# Fitting a minibinder to a PINc protein

A binder at this site has to satisfy two kinds of chemistry: exposed strand edges that need backbone hydrogen bonds, and hydrophobic patches bordered by charges. The target is the PINc nucleotide binding protein of Thermogladius calderae. All structures and binding effects here are computed, not measured.

Target: MLPSYRFDFYTTSICVGEVKDQENREALLKAVDLGLVKVVEPGSEYLRKATDAARIVGELSKVSEADLSVIALALKLSQETRVVVLTDDYSVQNVLYQLGIGFKPVRTSGIKSAFKYREYCPTCGYVPGRPGEKVCPVCGSPIVRVRVS

Starting binder: DEDIIEELFEFFLEEVEEDPDNPVRGPIIFASKSFLRAFVRRLIGSGKPRSFNELFEEYKKRKKQ

The predicted pose of the binder on its target:
């Protein structure tokens, strides 16, 4: 009997929504309809866990809502099996590394070391609560990142 | 665009060679629109749509020849 293996391909609805140009969007929707790519929502529990993980390692200001949806889906699926996230984004890779979740860079070499940061507003002490927050909503000062490991 | 499919083929071949009895079987998650677009364009193409697993089996046969 031949060895059995199967790789299934996933993404989130936010990532699907980012493909806007007509030709590629038509191909994507066809691939989803045929089951060649599965669109799965991580749910609020895993979105919260992904947000917390990004905040703890100091990458929350550097990641998008789409990035968090992917990290959350990886957390959800990793409960049952090994997953691999395809990403060239170094901040996403850093969060995945700290979570112990596999990733594969495609067009870059990927990170060689993972660090932790502290993100905060130096004027008033606000800590980012949402993805991509680069400006303090309380006082308008820039959020800064300081390496702590 | 052809790079992402070839990279996946090579990644999976390495996984099979390292653990032939239990190769990687987990979900692969696309994190970027550029990877997602490149992937679906290759599978959908202009002809009959093909699954990644179909293309991977063909790739393995070519590598053995």
């Amino acid at each position: 009997m031949l060895p059995s293996y199967r790789f299934d391909f996933y993404t989130t609805s936010i990532c699907v929504g980012e493909v806007k140009d007509q030709e590629n969007r038509e191909a994507l929707l066809k691939a989803v309809d045929l089951g060649l790519v599965k669109v799965v929502e991580p749910g609020s529990e895993y979105l919260r866990k992904a947000t917390d993980a990004a905040r703890i390692v100091g990458e929350l200001s550097k990641v998008s809502e789409a990035d968090l949806s992917v990290i959350a889906l990886a957390l959800k699926l990793s409960q049952e099996t090994r997953v691999v996230v395809l990403t060239d984004d170094y901040s996403v890779q850093n969060v995945l590394y700290q979570l112990g979740i596999g990733f594969k860079p495609v067009r870059t070499s990927g990170i060689k070391s993972a660090f932790k940061y502290r993100e905060y507003c130096p004027t008033c002490g606000y800590v980012p609560g949402r993805p991509g927050e680069k400006v303090c909503p309380v006082c308008g000062s820039p959020i800064v990142r300081v390496r702590v490991s | 665009d052809e790079d992402i499919i070839e990279e996946l083929f090579e990644f999976f071949l390495e996984e099979v060679e390292e653990d032939p009895d239990n190769p990687v079987r987990g979900p692969i998650i696309f994190a970027s629109k550029s990877f997602l677009r490149a992937f679906v364009r290759r599978l959908i193409g202009s002809g009959k749509p093909r699954s990644f697993n179909e293309l991977f089996e063909e790739y393995k046969k070519r590598k053995k020849q």

The 65-residue binder pairs its strand with two target strands and sets helices alongside. Each variant is made from, and compared with, the incumbent, the best design so far.

## V to L at position 40

Is this substitution worth making? Probably not; binding is predicted to fall sharply. V40, in the binder's second helix, rests against target A27, L28 and A31. With leucine, no reliable complex emerges, suggesting little room for a longer side chain.

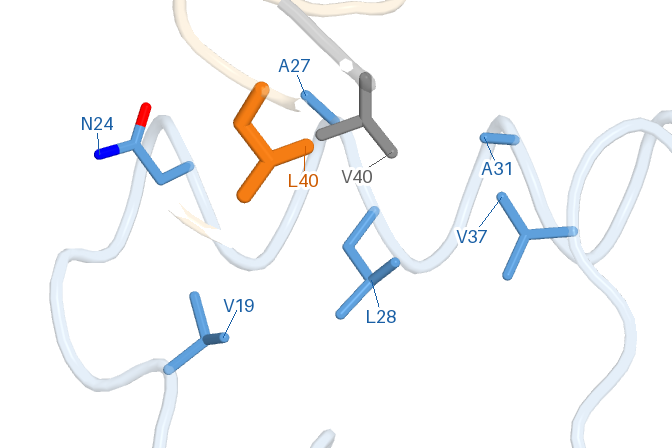
V to L at position 40 near target A27, L28 and A31, with the old side chain gray, the new orange and the target blue. These views use one predicted model apiece and draw its polar contacts as dashes; the text counts only contacts that most of the models share.

## I to F at position 4, L to A at 8, A to R at 31, F to M at 39

How does predicted affinity respond? It falls steeply. Binder R31, just past the strand, forms salt bridges with target E18 and D67, and F4 adds target R107. However, A8 gives up target L86 and M39 gives up target V37. Lost hydrophobic packing may outweigh the new charge pairs.

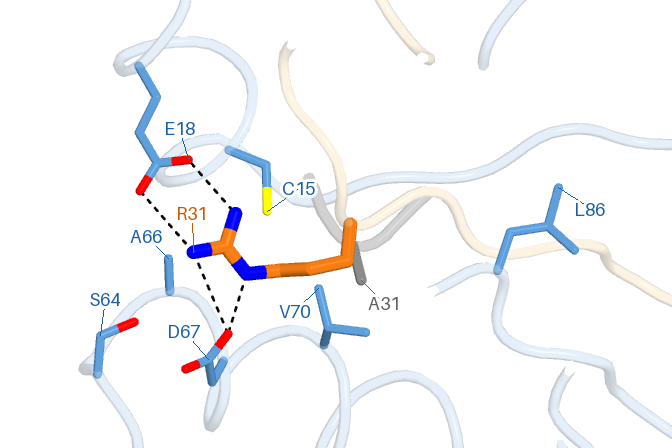
A to R at position 31, with target E18, D67 and V70.

## E to F at position 15, K to F at 33, F to I at 39, V to I at 40

Gain, loss or neutral? A large predicted loss, with no dependable binding pose. The original helix residues contact target R82, E18, F9 and L28, among others. Enlarging binder position 40 is again suspect, but its effect cannot be separated.

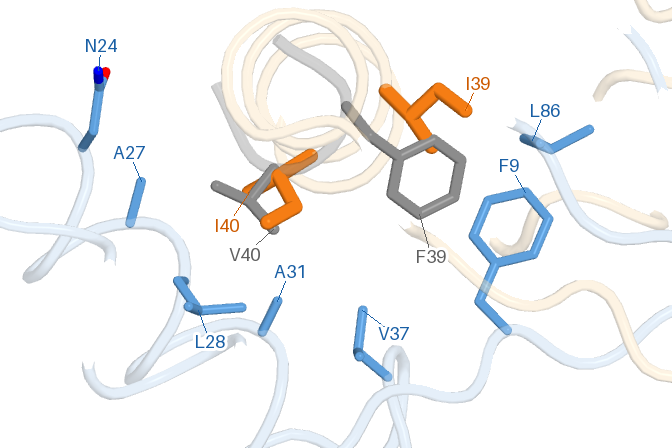
V to I at position 40 and F to I at 39, with target F9, L28 and V37.

## R to F at position 41, F to I at 52

An upgrade or a downgrade? A severe predicted downgrade; the complex cannot be modelled with confidence. Binder R41 makes a salt bridge with target E23 and a hydrogen bond to N24, both impossible for phenylalanine's ring. Binder F52, in the third helix, covers target F9. Either substitution could be responsible.

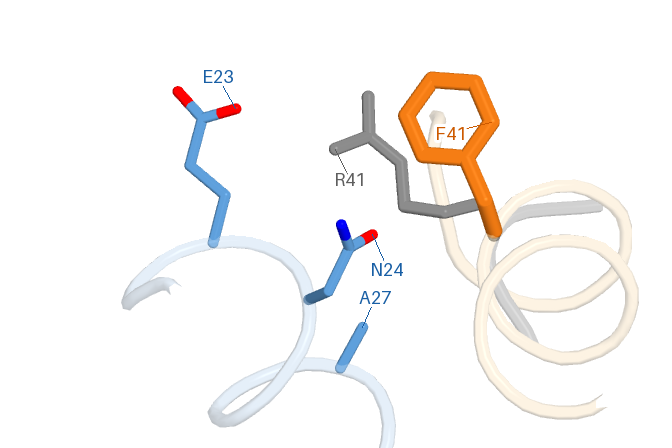
R to F at position 41, with target E23 and N24.

## D to Q at position 1, E to F at 7, E to I at 15, P to S at 27

Is predicted binding lower or higher? Higher, and this variant becomes the incumbent. In the first helix, binder F7 lies against target K104 and V106, which glutamate only grazed. Unlike proline, the strand's S27 can donate hydrogen bonds, and it bonds to target T81 and the R82 backbone. Both plausibly help, although binder I15 forfeits the R82 salt bridge and Q1 holds no lasting contact.

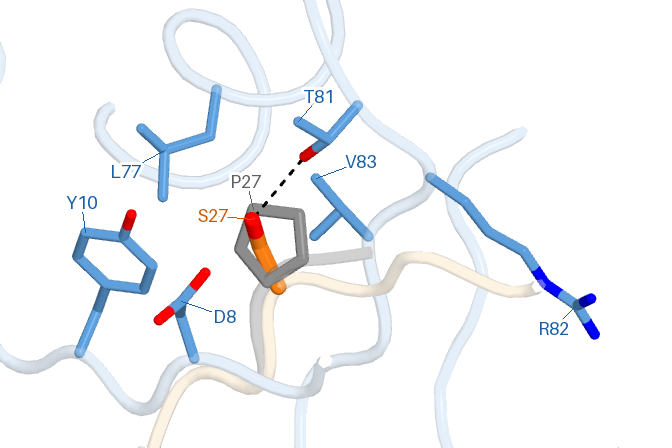
P to S at position 27, with target Y10, T81 and R82.

## F to D at position 7, I to L at 44, F to Y at 56, K to L at 61

Are these worth making? Probably not; binding is predicted to fall. Binder D7 scarcely reaches target K104 and V106, L44 loses target A31, and Y56 leaves target Y5 and F7. Binder position 61 stays out of contact. Thinner nonpolar packing is a likely cause.

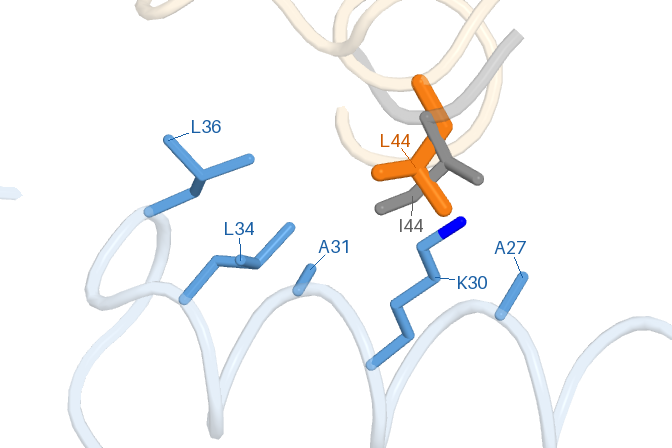
I to L at position 44, with target A27, K30 and A31.

## P to I at position 23, L to F at 36, R to M at 50, F to I at 52

What happens to predicted affinity? It plummets, and no credible pose remains. Binder loop positions 23 and 50 are peripheral, whereas L36 nestles against target T11 and L28, where a ring may not fit. Binder F52 is also replaced again, so the cause stays uncertain.

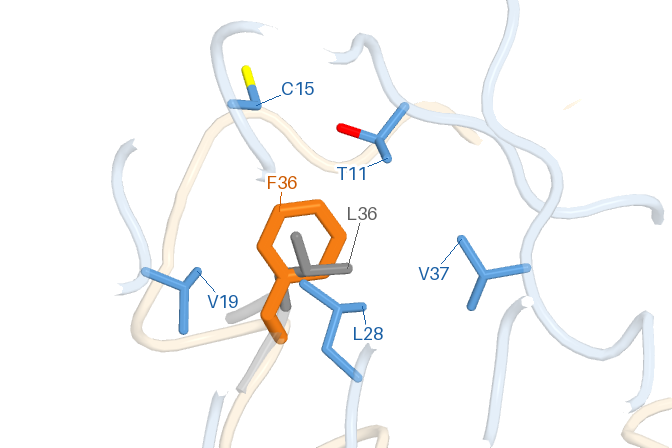
L to F at position 36, with target T11 and L28.

## F to H at position 7, I to M at 29

Is this a gain, a loss or neutral? A predicted loss. Binder H7 hydrogen-bonds to the target V106 backbone but leaves K104. M29 keeps the strand pairing while trading target A74, L77 and V83 for Y10 and V70. Branched isoleucine may fill this pocket better, though histidine could equally be the cost.

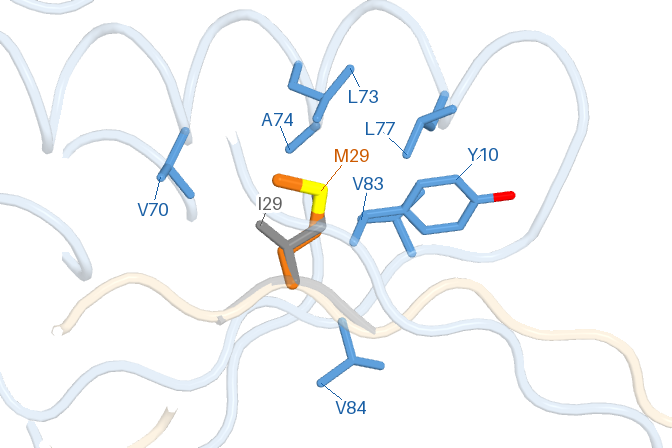
I to M at position 29, with target V70, L73, A74 and L77.

## F to L at position 30

Does this upgrade or downgrade binding? Neither; the prediction is a sideways move, and the incumbent stays. Binder L30 loses target L86 but retains F9 and its backbone bonds to target Y10 and T11. An aromatic ring seems dispensable here.

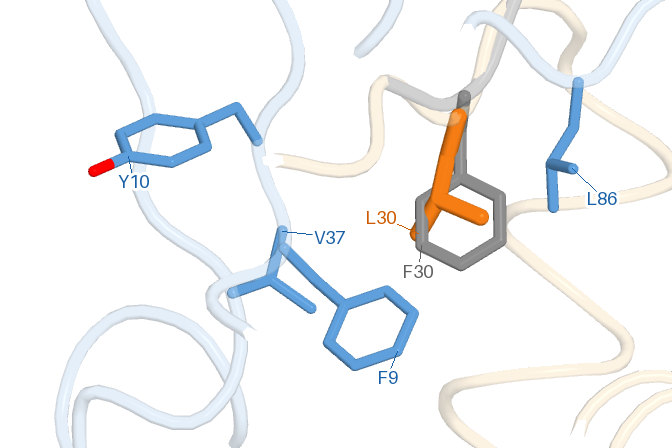
F to L at position 30, with target F9, Y10 and L86.

## N to K at position 22, K to A at 33

Does binding end up lower or higher? Higher, by prediction, and both substitutions carry forward. Binder K22, in a loop, just brushes target S4, while A33 touches target E18 as lysine did. These contacts leave the gain unexplained.

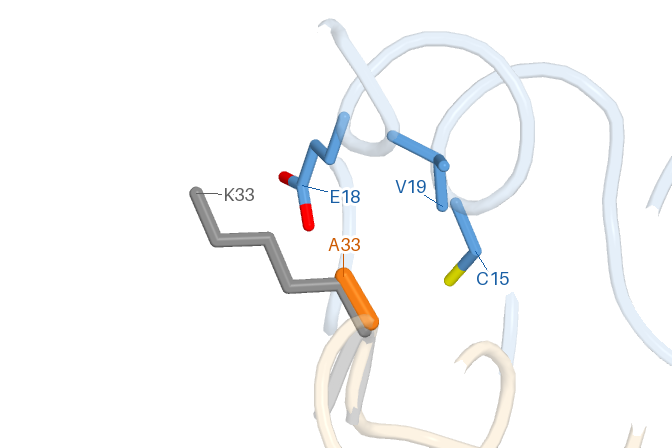
K to A at position 33, with target C15, E18 and V19.

## D to N at position 19

Is it worth it? Not for binding; essentially no change is expected, so the incumbent stands. Neither residue keeps hold of the target from this binder loop, which may be why the charge matters little.

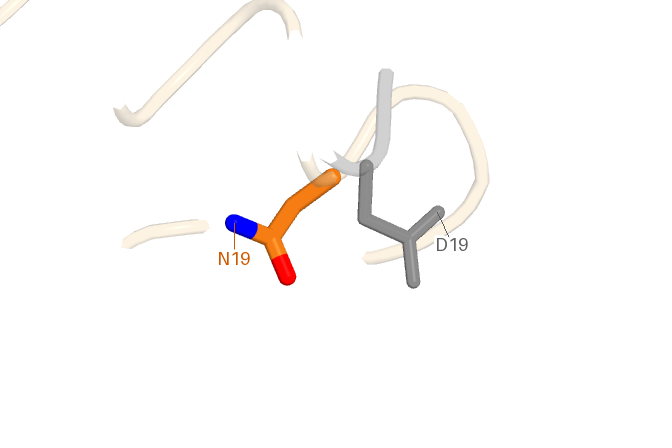
D to N at position 19, with no target residue near enough to draw.

## A to E at position 31, F to L at 39, F to Y at 56, E to M at 57

How does predicted affinity change? It drops sharply. Binder E31 sits near target D67 and D89, inviting repulsion, and loses its backbone bond to target L86. Binder L39 releases target V37, while Y56 and M57 both lose target Y5. The cost may be shared.

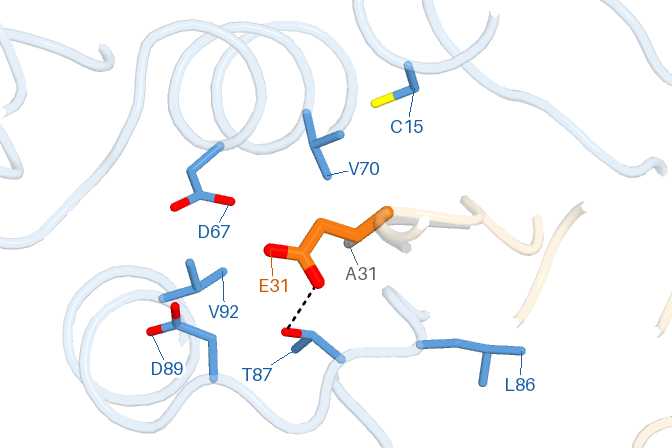
A to E at position 31, with target D67, L86 and D89.

## F to L at position 7, V to S at 40, L to G at 43, F to H at 56

Which label fits: gain, loss or neutral? A heavy predicted loss. Binder L7 loses target V106, S40 retains only target A27, G43 abandons target L36, and H56 leaves target Y5 and F7. New salt bridges elsewhere apparently cannot replace so much hydrophobic contact.

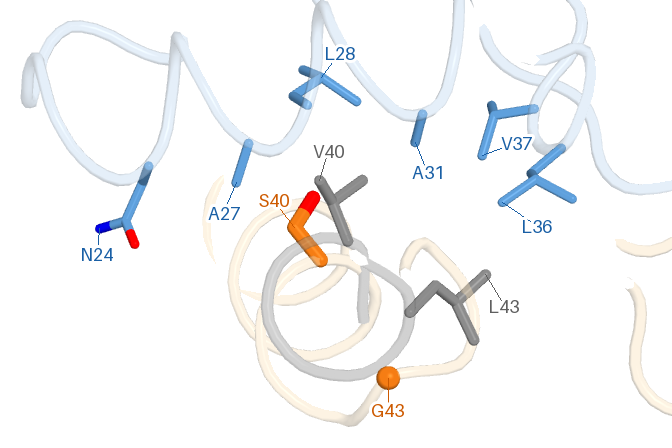
V to S at position 40 and L to G at 43, with target A27, L28 and L36.

## A to S at position 31

Is this variant an upgrade or a downgrade? Neither; predicted binding is about level, and alanine stays. Like alanine, binder S31 touches target V70 and hydrogen-bonds to the L86 backbone. A small, uncharged side chain seems sufficient.

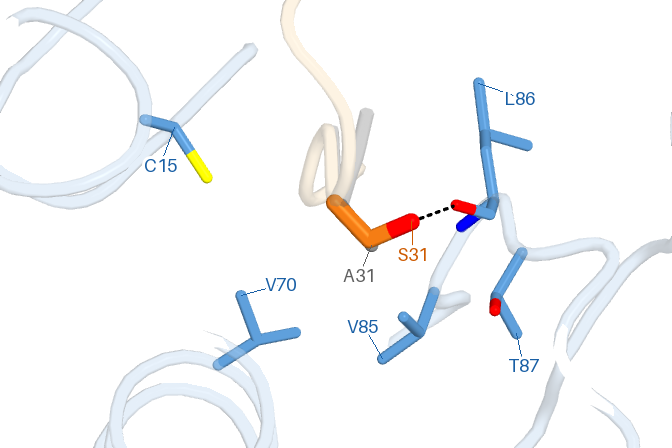
A to S at position 31, with target V70 and L86.

## F to L at position 12

Is binding predicted to be lower or higher? Higher, giving a new incumbent. Binder L12 keeps target F7 but loses F9. Meanwhile binder I15 and E18 engage target R82, the latter through a salt bridge. The smaller side chain may let the first helix settle more favorably.

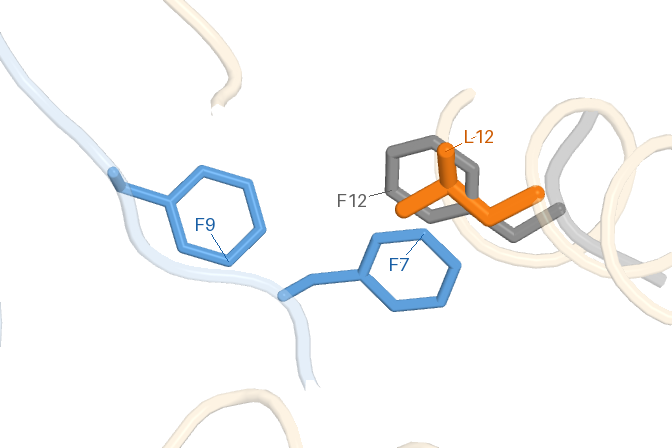
F to L at position 12, with target F7 and F9.

## L to M at position 12, A to Y at 31, A to Y at 33, F to Y at 52

Is this set worth adopting? Probably not; much weaker binding is predicted. Binder M12 regains target F9, Y52 keeps it, Y31 hydrogen-bonds to target D67 and D89, and Y33 shifts from target E18 to V19. Yet binder F30 loses its bond to target T11. Added bulk may disturb the strand's end, though the contacts give no clear answer.

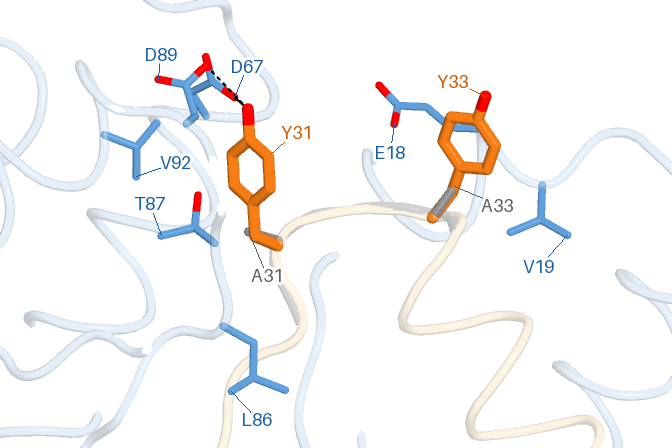
A to Y at positions 31 and 33, with target V19, D67 and D89.

## R to V at position 25, F to W at 30, L to I at 36, F to L at 56

What is the effect on predicted affinity? A steep fall. Binder V25 removes a like-charge pairing with target R6, and W30 and L56 keep their predecessors' partners. But binder I36 loses target T11 and V37, and R41 loses its polar bonds to target E23 and N24. A displaced second helix could explain this.

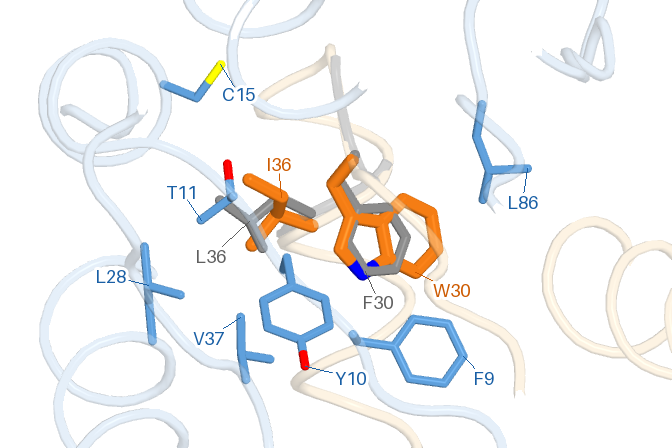
F to W at position 30 and L to I at 36, with target F9, T11 and L28.

## What the target wants

The best design overall is the variant with F to L at position 12, predicted to bind far better than the start. It also carries Q1, F7, I15, K22, S27 and A33.

Final binder: QEDIIEFLFEFLLEIVEEDPDKPVRGSIIFASASFLRAFVRRLIGSGKPRSFNELFEEYKKRKKQ

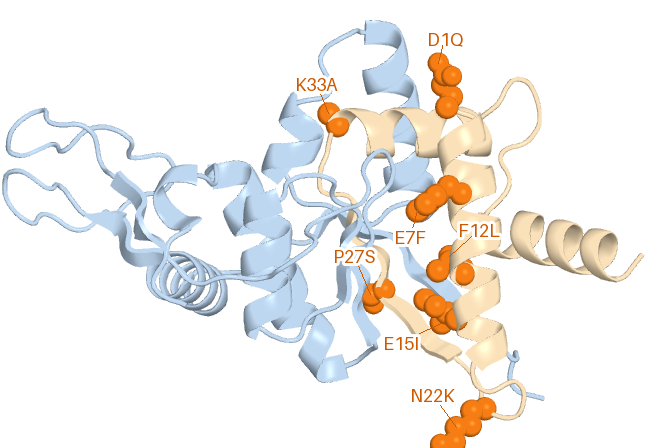
The final complex, with the target pale blue, the binder pale orange and side chains changed from the start as orange spheres.

The predictions favor a binder strand, positions 24 to 30, that pairs its backbone with both target edges. Binder S27 offers a hydroxyl to target T81, I29 fills the hydrophobic pocket around target L73, and position 30 accepts F or L. Position 31 appears to suit a small residue, A or S.

In the binder's helices, they favor nonpolar packing: F7 on target V106, leucine over phenylalanine at 12, L36 and compact V40 on target L28, F39 and F52 on target F9, and F56 on target Y5 and F7. At the rim, binder E18 and R41 pair with target R82 and E23.

The clearest predicted penalty is leucine at binder position 40. Bulk or charge at 31, and polar replacements at 7 or 56, also look best avoided, though that evidence comes only from combined substitutions.